The starting design is an antibody Fv whose heavy and light chains sit together against a plant macrophage migration inhibitory factor-like protein. Everything said here about structures and binding comes from computed predictions, not measurements.

Target sequence: MPCLNISTNVSLEGVDTSSILSEATSTVAKIIGKPESYVMIVLKGSVPISFGGTEQPAAYGELVSIGGLNPDVNKKLSASIATILESKLKVPKSRYFLKFYDAKASDLTS

Starting design: VH: EVQLQQSGPELVKPGASVKISCKASGYTFTRFPMNWVKQSHGKNLEWIGLIRPYDDKTRYNQKFKGKATLTVDKSSRTAYMELLSLTSEDSAVYYCARNSQLLPIMAVWGAGTTVTVSS VL: DIQMTQTTSSLSASLGDRVTISCRASQDIRNYLHWYQQKPDGTVNLLIFYSDELNSGVPSRFSGSGSGTDYSLTISNLEQEDIATYFCQQWLGDSATFGGGTKLEIK

Modelled complex:
Amino acid sequence: MPCLNISTNVSLEGVDTSSILSEATSTVAKIIGKPESYVMIVLKGSVPISFGGTEQPAAYGELVSIGGLNPDVNKKLSASIATILESKLKVPKSRYFLKFYDAKASDLTS
Amino acid sequence: EVQLQQSGPELVKPGASVKISCKASGYTFTRFPMNWVKQSHGKNLEWIGLIRPYDDKTRYNQKFKGKATLTVDKSSRTAYMELLSLTSEDSAVYYCARNSQLLPIMAVWGAGTTVTVSS
Amino acid sequence: DIQMTQTTSSLSASLGDRVTISCRASQDIRNYLHWYQQKPDGTVNLLIFYSDELNSGVPSRFSGSGSGTDYSLTISNLEQEDIATYFCQQWLGDSATFGGGTKLEIK
Repeated sequence: MPCLNISTNVSLEGVDTSSILSEATSTVAKIIGKPESYVMIVLKGSVPISFGGTEQPAAYGELVSIGGLNPDVNKKLSASIATILESKLKVPKSRYFLKFYDAKASDLTS
Repeated sequence: EVQLQQSGPELVKPGASVKISCKASGYTFTRFPMNWVKQSHGKNLEWIGLIRPYDDKTRYNQKFKGKATLTVDKSSRTAYMELLSLTSEDSAVYYCARNSQLLPIMAVWGAGTTVTVSS
Repeated sequence: DIQMTQTTSSLSASLGDRVTISCRASQDIRNYLHWYQQKPDGTVNLLIFYSDELNSGVPSRFSGSGSGTDYSLTISNLEQEDIATYFCQQWLGDSATFGGGTKLEIK
């Protein structure tokens, strides 16, 4: 467990979403220090988003992890995911941010 | 209740092979990786590797590549470890241990299987 | 490989004592450090995960601490059932490594 949940107003029609999911999975696993088999990526496109009064391309993400988060890790995660979204979905880095949640095992159940 | 029932003790000759089992109950077998751990001289624990029952994907400690082979039988909810070309250094207690669902930690352990290699 | 060192191989203490077992990693393992208890009959139980998280059902007299390369397991108010060998184990990334174990005896 970590889980990265991304919402964007960019359409995923015609997008190679498997490539985004795979690259995000590898990136999250390497930076957090956990096996890829424990990483979940959720990507939602065509979500209405307004940021700074405009509906230009934007994204919002949330990352939940049972441990493995700190300020340095969070900076690396945010920067790496921003690069993926910019290159794959053309979301400007200035119109994306990521919220981090450090969960306890007792807060998550299966 | 979650249980891992391991096969009984094995006495084998050098150069032979052995296959030991770990039968799981009380949970959805395909959802959890199964680890194998070697304990030498009642002391040292060494991780051998793991197998994911869902798709048979394995990961081995490099030290045990070519020595150990991990497999599963989903229909019987049983994990297997085969040890090849046995030497006295393979005499040990071998544990199966199941990961937790959300973390790579060995949350449930079997009772161990003693393998004795004697000439 | 990340090496895990438990320099104390055996430890003797009295009932009711507070004992601390140390574990050192050869590199920063970022709190991916777990503690296991092996009873004399060979039974193995997970005690502590992620350095300081208590596994369900484990008595609160067990606690873990540490970061970076240095980690500790503390047992307060030692009880007879705590006779066991205690192993630390790291799982940073894709592989696991155990410490050599610390055998705890009650005098």

Residues are numbered sequentially along each chain, not by an antibody scheme. Heavy CDR-H3 lies against the target's Tyr38, Pro35, Ile66 and both chain ends. Light CDR-L1 and CDR-L3 meet target residues 31 to 34, where a helix gives way to a loop, while CDR-L2 and the nearby framework reach the target's Gly67, Gly68, Lys104 and Ala105. Each step makes its swaps on the parent, the best design so far.

## Step 1: heavy 104, light 32 and 92

This step puts glutamine in place of heavy Pro104, alanine in place of light Tyr32 and glycine in place of light Leu92. The proline rests on target Pro35 and Tyr38. The tyrosine covers target Ile32 to Lys34 and hydrogen-bonds to the Ile32 backbone, while the leucine grazes target Gly33.

The variant ranks far lower, with no reliable placement on the target. Losing two rings from the interface is a plausible cause.

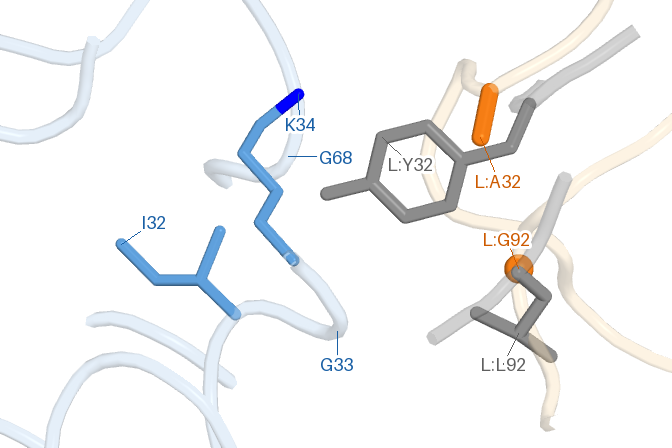
Alanine at light 32 and glycine at light 92 near target Ile32, Gly33 and Lys34, with old side chains gray, new ones orange and target residues blue. Each close-up shows one of several predicted models, with close polar atoms joined by dashes; the text goes by what most predictions agree on, which may be fewer bonds.

## Step 2: light 92 and 93

Asparagine goes in place of light Leu92, which brushes target Gly33, and glutamate in place of light Gly93, which shares a backbone hydrogen bond with that residue.

In silico, the pair underperforms badly and yields no dependable pose. Polar groups may be costly to bury here, though either swap could be responsible.

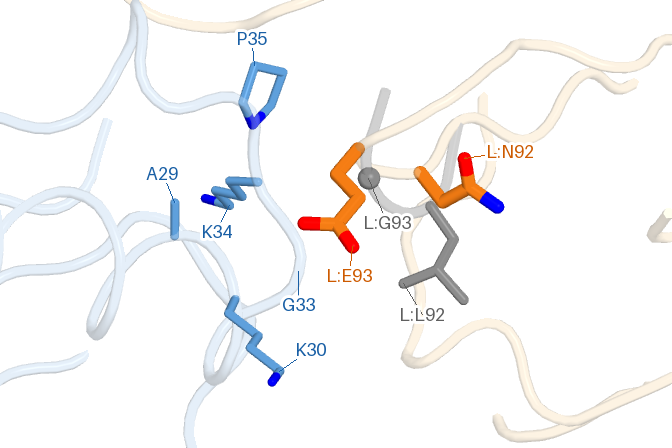
Asparagine at light 92 and glutamate at light 93 beside target Ala29, Lys30 and Gly33 to Pro35.

## Step 3: heavy 99, 100 and 103

CDR-H3 takes glutamate in place of heavy Asn99, glycine in place of Ser100 and phenylalanine in place of Leu103. All three old residues hydrogen-bond to target Tyr38, the latter two through backbone, and the leucine also touches target Ile66.

The design ranks far higher and becomes the parent. The bonds to Tyr38 persist, and heavy Phe103 reaches target Lys34 as well as Ile66. Heavy Pro104 also gains Lys34, while heavy Arg52 leaves target Ser37. The larger ring may fill the space better, glutamate may be a stronger hydrogen-bond acceptor, and glycine may ease the loop's turn, but their shares cannot be separated.

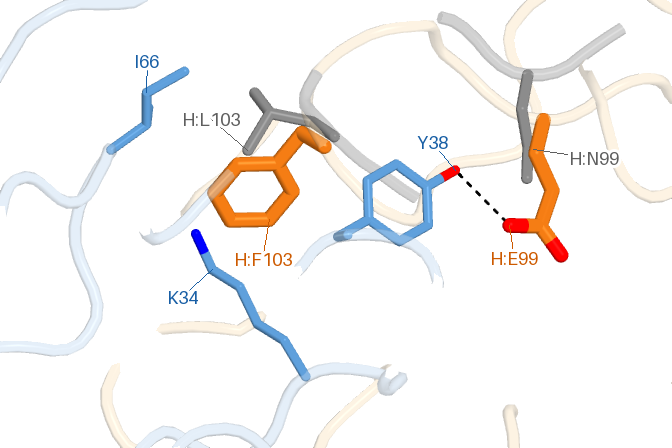
Phenylalanine at heavy 103 and glutamate at heavy 99 with target Lys34, Tyr38 and Ile66.

## Step 4: heavy 101 and 106

Here serine stands in place of heavy Gln101, a hydrogen-bond partner of target Ser110, and phenylalanine in place of heavy Met106, which has no lasting target contact.

By the model, this version is more likely to bind, and both swaps carry forward. Serine keeps the bond, and neighbouring heavy Leu102 gains contact with target Thr109 and Ser110. The shorter side chain may let the target's tail come closer. Heavy Phe106 stays off the target, so any contribution is presumably indirect.

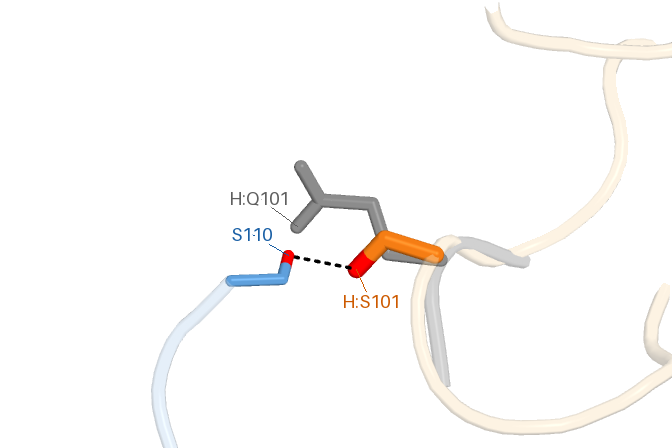
Serine at heavy 101 beside target Ser110.

## Step 5: heavy 100 and 102

The swaps are isoleucine in place of heavy Gly100, whose backbone bonds to target Tyr38, and aspartate in place of heavy Leu102. That leucine pairs backbones with target Met1 and nestles among Met1, Ile66 and Leu108 to Ser110.

The result ranks far below the parent, and no convincing complex forms. Aspartate would bring charge into a largely hydrophobic site, and isoleucine could crowd the loop.

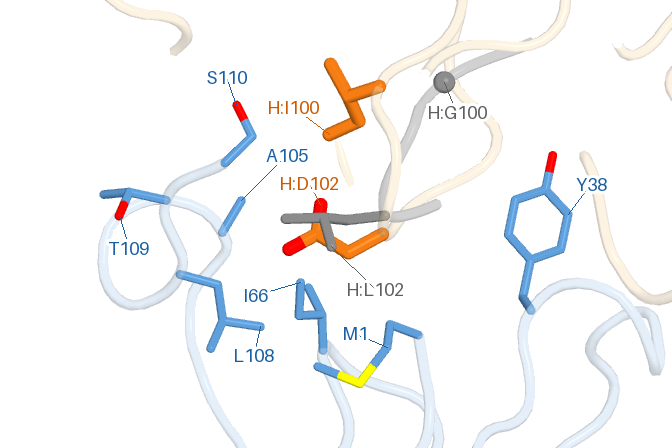
Aspartate at heavy 102 and isoleucine at heavy 100 among target Met1, Tyr38, Ile66 and Leu108 to Ser110.

## Step 6: heavy 100 and 104

This variant has asparagine in place of heavy Gly100, the backbone partner of target Tyr38, and phenylalanine in place of heavy Pro104, which lies against target Lys34, Pro35 and Tyr38.

It is much less likely to bind, by the model, and its position is uncertain. Glycine permits unusual backbone angles and proline restricts them, so replacing both may reshape CDR-H3.

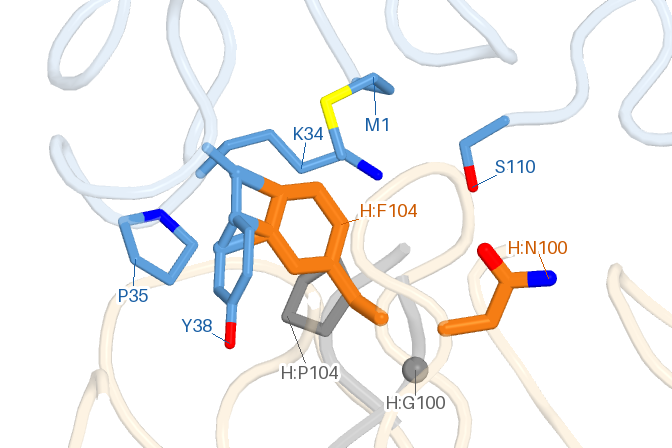
Phenylalanine at heavy 104 and asparagine at heavy 100 near target Lys34, Pro35 and Tyr38.

## Step 7: heavy 103, light 91

Methionine goes in place of heavy Phe103, which touches target Lys34 and Ile66, and arginine in place of light Trp91, which skims target Gly33 and Pro35.

The combination underperforms in silico. Methionine keeps Ile66 and makes a backbone bond to target Tyr38, but both it and heavy Pro104 lose Lys34. Arginine remains at the fringe. A flexible chain may fill the site less well than a ring, and added positive charge near Lys34 could also hurt.

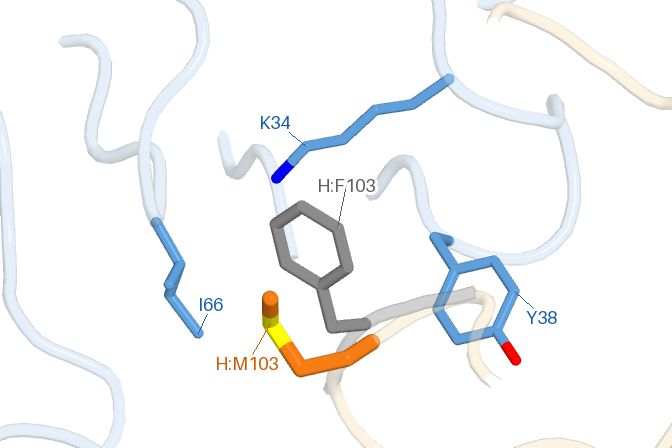
Methionine at heavy 103 with target Lys34, Tyr38 and Ile66.

## Step 8: heavy 100, light 30

Leucine is tried in place of heavy Gly100, backbone-bonded to target Tyr38, along with serine in place of light Arg30, which hydrogen-bonds to the backbone of target Ile31 and Ile32.

The design ranks much lower and lacks a trustworthy pose. Arginine's charge suits the exposed carbonyls at a helix end, which serine is probably too short to reach. Bulk at heavy 100 is again a suspect.

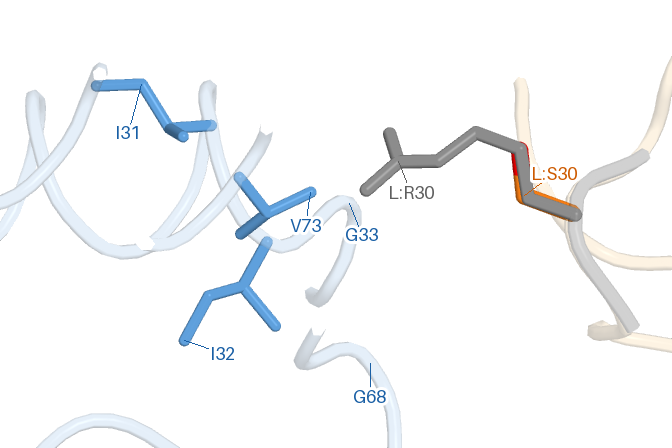
Serine at light 30, with the variant laid onto the parent's pose, near target Ile31, Ile32 and Gly33.

## Step 9: heavy 102, light 32

This step places isoleucine in place of heavy Leu102, set among target Met1, Ile66 and the tail, and glycine in place of light Tyr32, which covers target Ile32 to Lys34.

Binding becomes far less likely, by the model, with no settled arrangement. As in step 1, the tyrosine's ring and hydroxyl are gone. Isoleucine stays hydrophobic, but its branching near the backbone might also fit poorly.

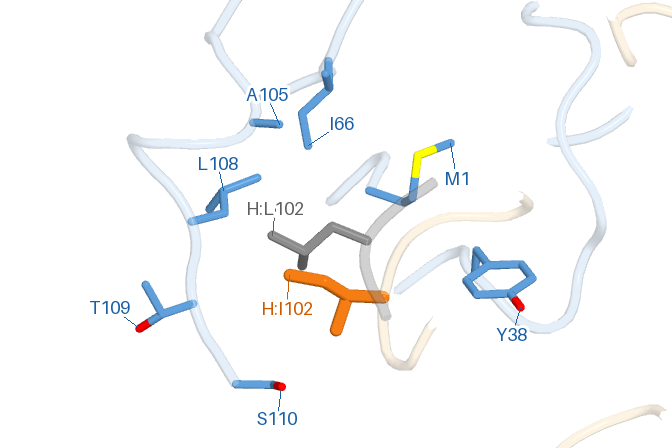
Isoleucine at heavy 102 among target Met1, Ile66 and Leu108 to Ser110.

## Step 10: heavy 104, light 50 and 92

The variant carries leucine in place of heavy Pro104, lysine in place of light Tyr50 and threonine in place of light Leu92. The proline contacts target Lys34, Pro35 and Tyr38, and the old leucine grazes target Gly33. The tyrosine lies on target Gly67 and bonds to the Gly68 backbone.

It underperforms heavily in silico, with no credible docking. The proline may be needed for loop shape, and lysine offers no flat face to lay against the target's glycines.

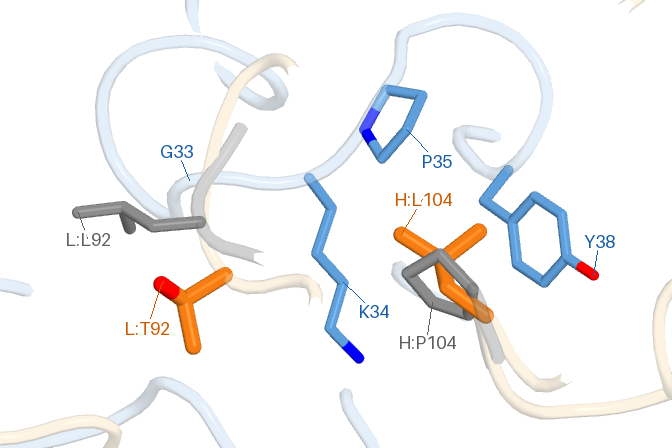
Leucine at heavy 104 and threonine at light 92 near target Gly33 to Pro35 and Tyr38.

## Step 11: heavy 101 and 103

Leucine comes in place of heavy Ser101, hydrogen-bonded to target Ser110, and methionine in place of heavy Phe103, which meets target Lys34 and Ile66.

This pair ranks far lower. Methionine retains both contacts, but leucine touches Ser110 without bonding. Heavy Leu102 loses target Thr109 and Ser110, and heavy Pro104 loses Lys34. The drop exceeds that of step 7, which shares the methionine, hinting that leucine suits the polar chain end poorly.

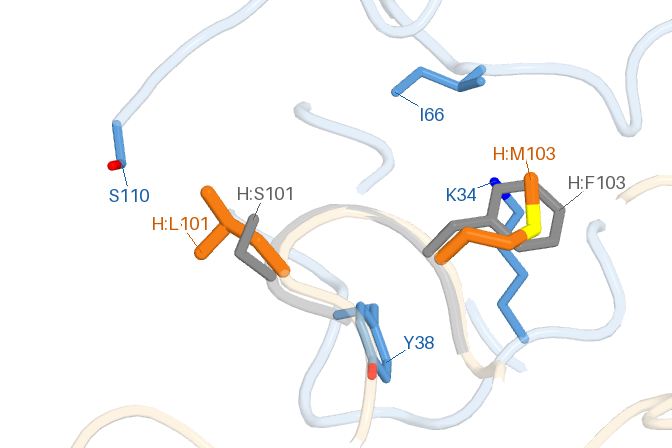
Methionine at heavy 103 and leucine at heavy 101 with target Lys34, Tyr38, Ile66 and Ser110.

## Step 12: light 49 and 53

Arginine goes in place of light Phe49, a framework residue resting on target Ala105, and aspartate in place of light Glu53. The glutamate's initial salt bridge to target Lys104 is no longer steady in the parent.

The model makes this design much less likely to bind. Both new residues touch Ala105, aspartate hydrogen-bonds to target Ser106, and light Arg30 gains target Gly68 and Val73. However, heavy Leu102 loses target Ile66, and heavy Phe103 and Pro104 lose target Lys34. The Fv seems to shift, trading central packing for contacts at the edge.

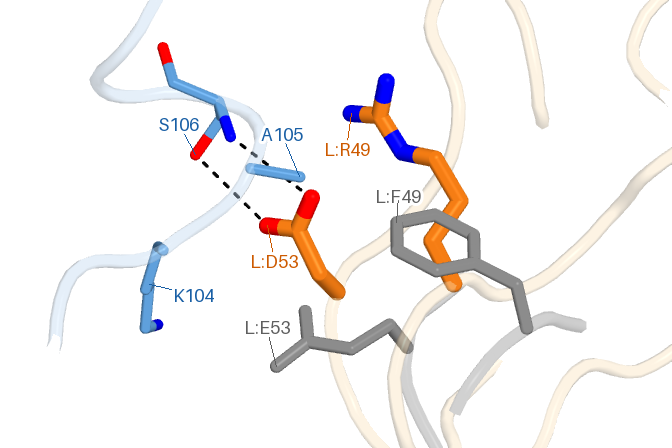
Aspartate at light 53 and arginine at light 49 beside target Lys104, Ala105 and Ser106.

## Step 13: heavy 101, light 50

The swaps are glycine in place of heavy Ser101, which bonds to target Ser110, and tryptophan in place of light Tyr50, which covers target Gly67 and bonds to the Gly68 backbone.

In silico, the variant underperforms by a wide margin. The new glycine only brushes target Tyr38, and tryptophan lies on Gly67 and Gly68 without the hydrogen bond. Each swap removes a hydroxyl, and the larger ring apparently cannot compensate.

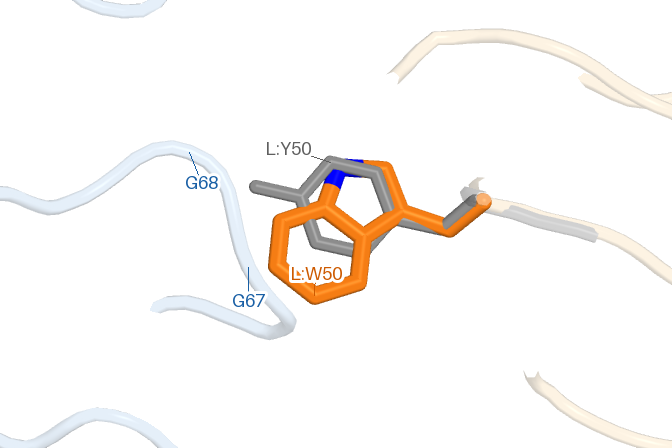
Tryptophan at light 50 against target Gly67 and Gly68.

## Step 14: heavy 101, light 49

This step has threonine in place of heavy Ser101, the partner of target Ser110, and alanine in place of light Phe49, which leans on target Ala105.

The design ranks far lower and cannot be placed with confidence. Threonine keeps a hydroxyl, so the missing ring is a tempting explanation, though the extra methyl could also crowd the target's tail.

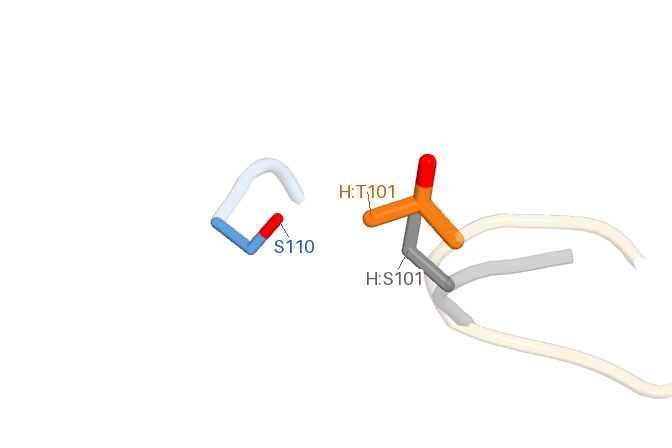
Threonine at heavy 101 beside target Ser110.

## Step 15: light 93 and 96

CDR-L3 receives methionine in place of light Gly93, backbone-bonded to target Gly33, and isoleucine in place of light Ala96, which has no stable target contact.

The variant outperforms the parent in silico and replaces it. Methionine keeps the backbone bond and adds packing against target Ala29, Lys30 and Gly33. Light Trp91 settles onto target Pro35, while heavy Pro104 loses Lys34. Covering the helix with an uncharged side chain probably helps, in contrast to step 2's glutamate. Light Ile96 stays off the target but may support the loop.

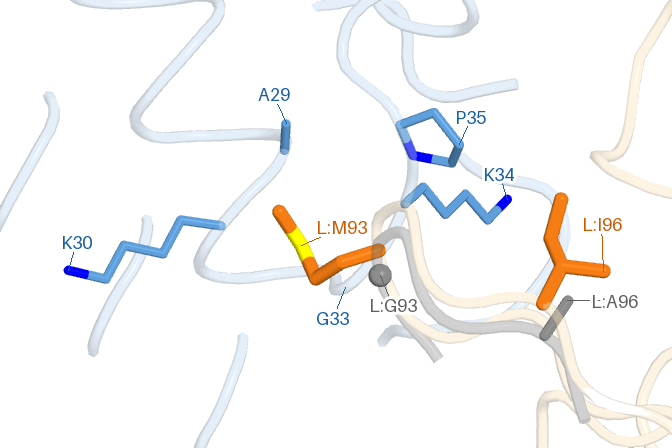
Methionine at light 93 and isoleucine at light 96 near target Ala29, Lys30 and Gly33 to Pro35.

## Step 16: light 31 and 91

Arginine goes in place of light Asn31, which makes no consistent target contact, and tyrosine in place of light Trp91, which rests on target Pro35.

The design ranks about level, so the parent stays. Tyrosine still meets Pro35, suggesting that either ring serves, and arginine finds no steady partner. Heavy Phe103 regains its backbone bond to target Tyr38 and heavy Pro104 regains Lys34, without evident benefit.

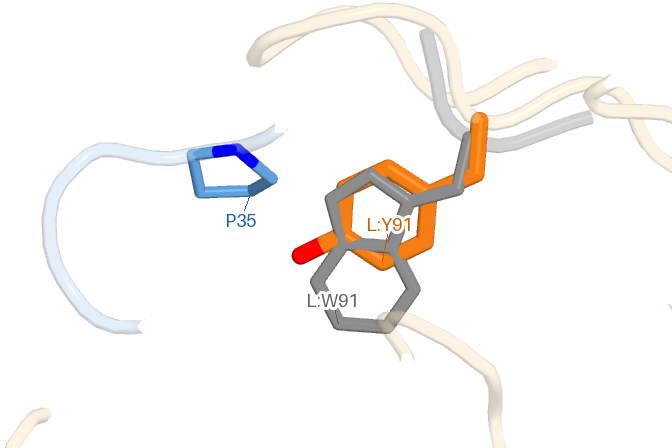
Tyrosine at light 91 against target Pro35.

## The resulting design

The best design comes from step 15 and carries the swaps of steps 3, 4 and 15. It ranks far higher than the start, with a confidently predicted interface.

Final design: VH: EVQLQQSGPELVKPGASVKISCKASGYTFTRFPMNWVKQSHGKNLEWIGLIRPYDDKTRYNQKFKGKATLTVDKSSRTAYMELLSLTSEDSAVYYCAREGSLFPIFAVWGAGTTVTVSS VL: DIQMTQTTSSLSASLGDRVTISCRASQDIRNYLHWYQQKPDGTVNLLIFYSDELNSGVPSRFSGSGSGTDYSLTISNLEQEDIATYFCQQWLMDSITFGGGTKLEIK

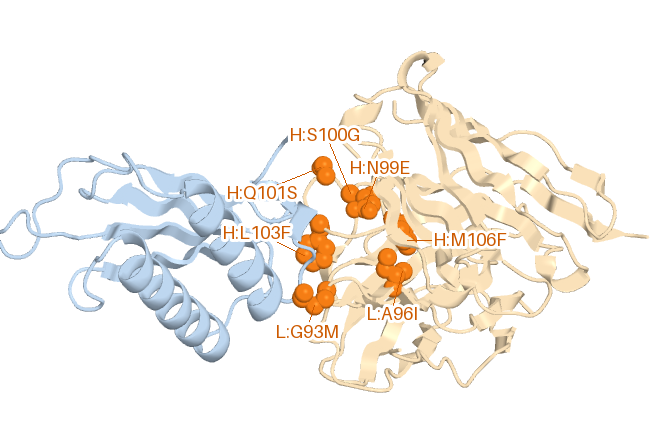
The whole final complex, with the target pale blue, the binder pale orange and side chains that differ from the start as orange spheres.

## What the target wants

The predictions favor a CDR-H3 that hydrogen-bonds to target Tyr38 through heavy Glu99 and the Gly100 backbone. Beside them, they favor leucine at heavy 102 against target Met1, Ile66 and Leu108, phenylalanine at heavy 103 across target Lys34 and Ile66, and proline at heavy 104 on target Pro35 and Tyr38. Serine is the preferred residue at heavy 101, although its bond to target Ser110 is not a steady feature of the final interface.

On the light chain, they favor side chains that bond to exposed target backbone: Arg30 and Tyr32 at the end of the helix, and Tyr50 at the glycine loop. Light 91 suits an aromatic ring against target Pro35, while light Leu92 and Met93 supply hydrophobic cover from target Ala29 to Gly33.

The predictions disfavor bulk at heavy 100, charge at heavy 102, replacing heavy Pro104, polar residues at light 92 and 93, and removing the rings of light Tyr32, Phe49 or Tyr50. New edge contacts do not appear to repay lost central packing. Because every step combines swaps, each single-position preference remains an inference.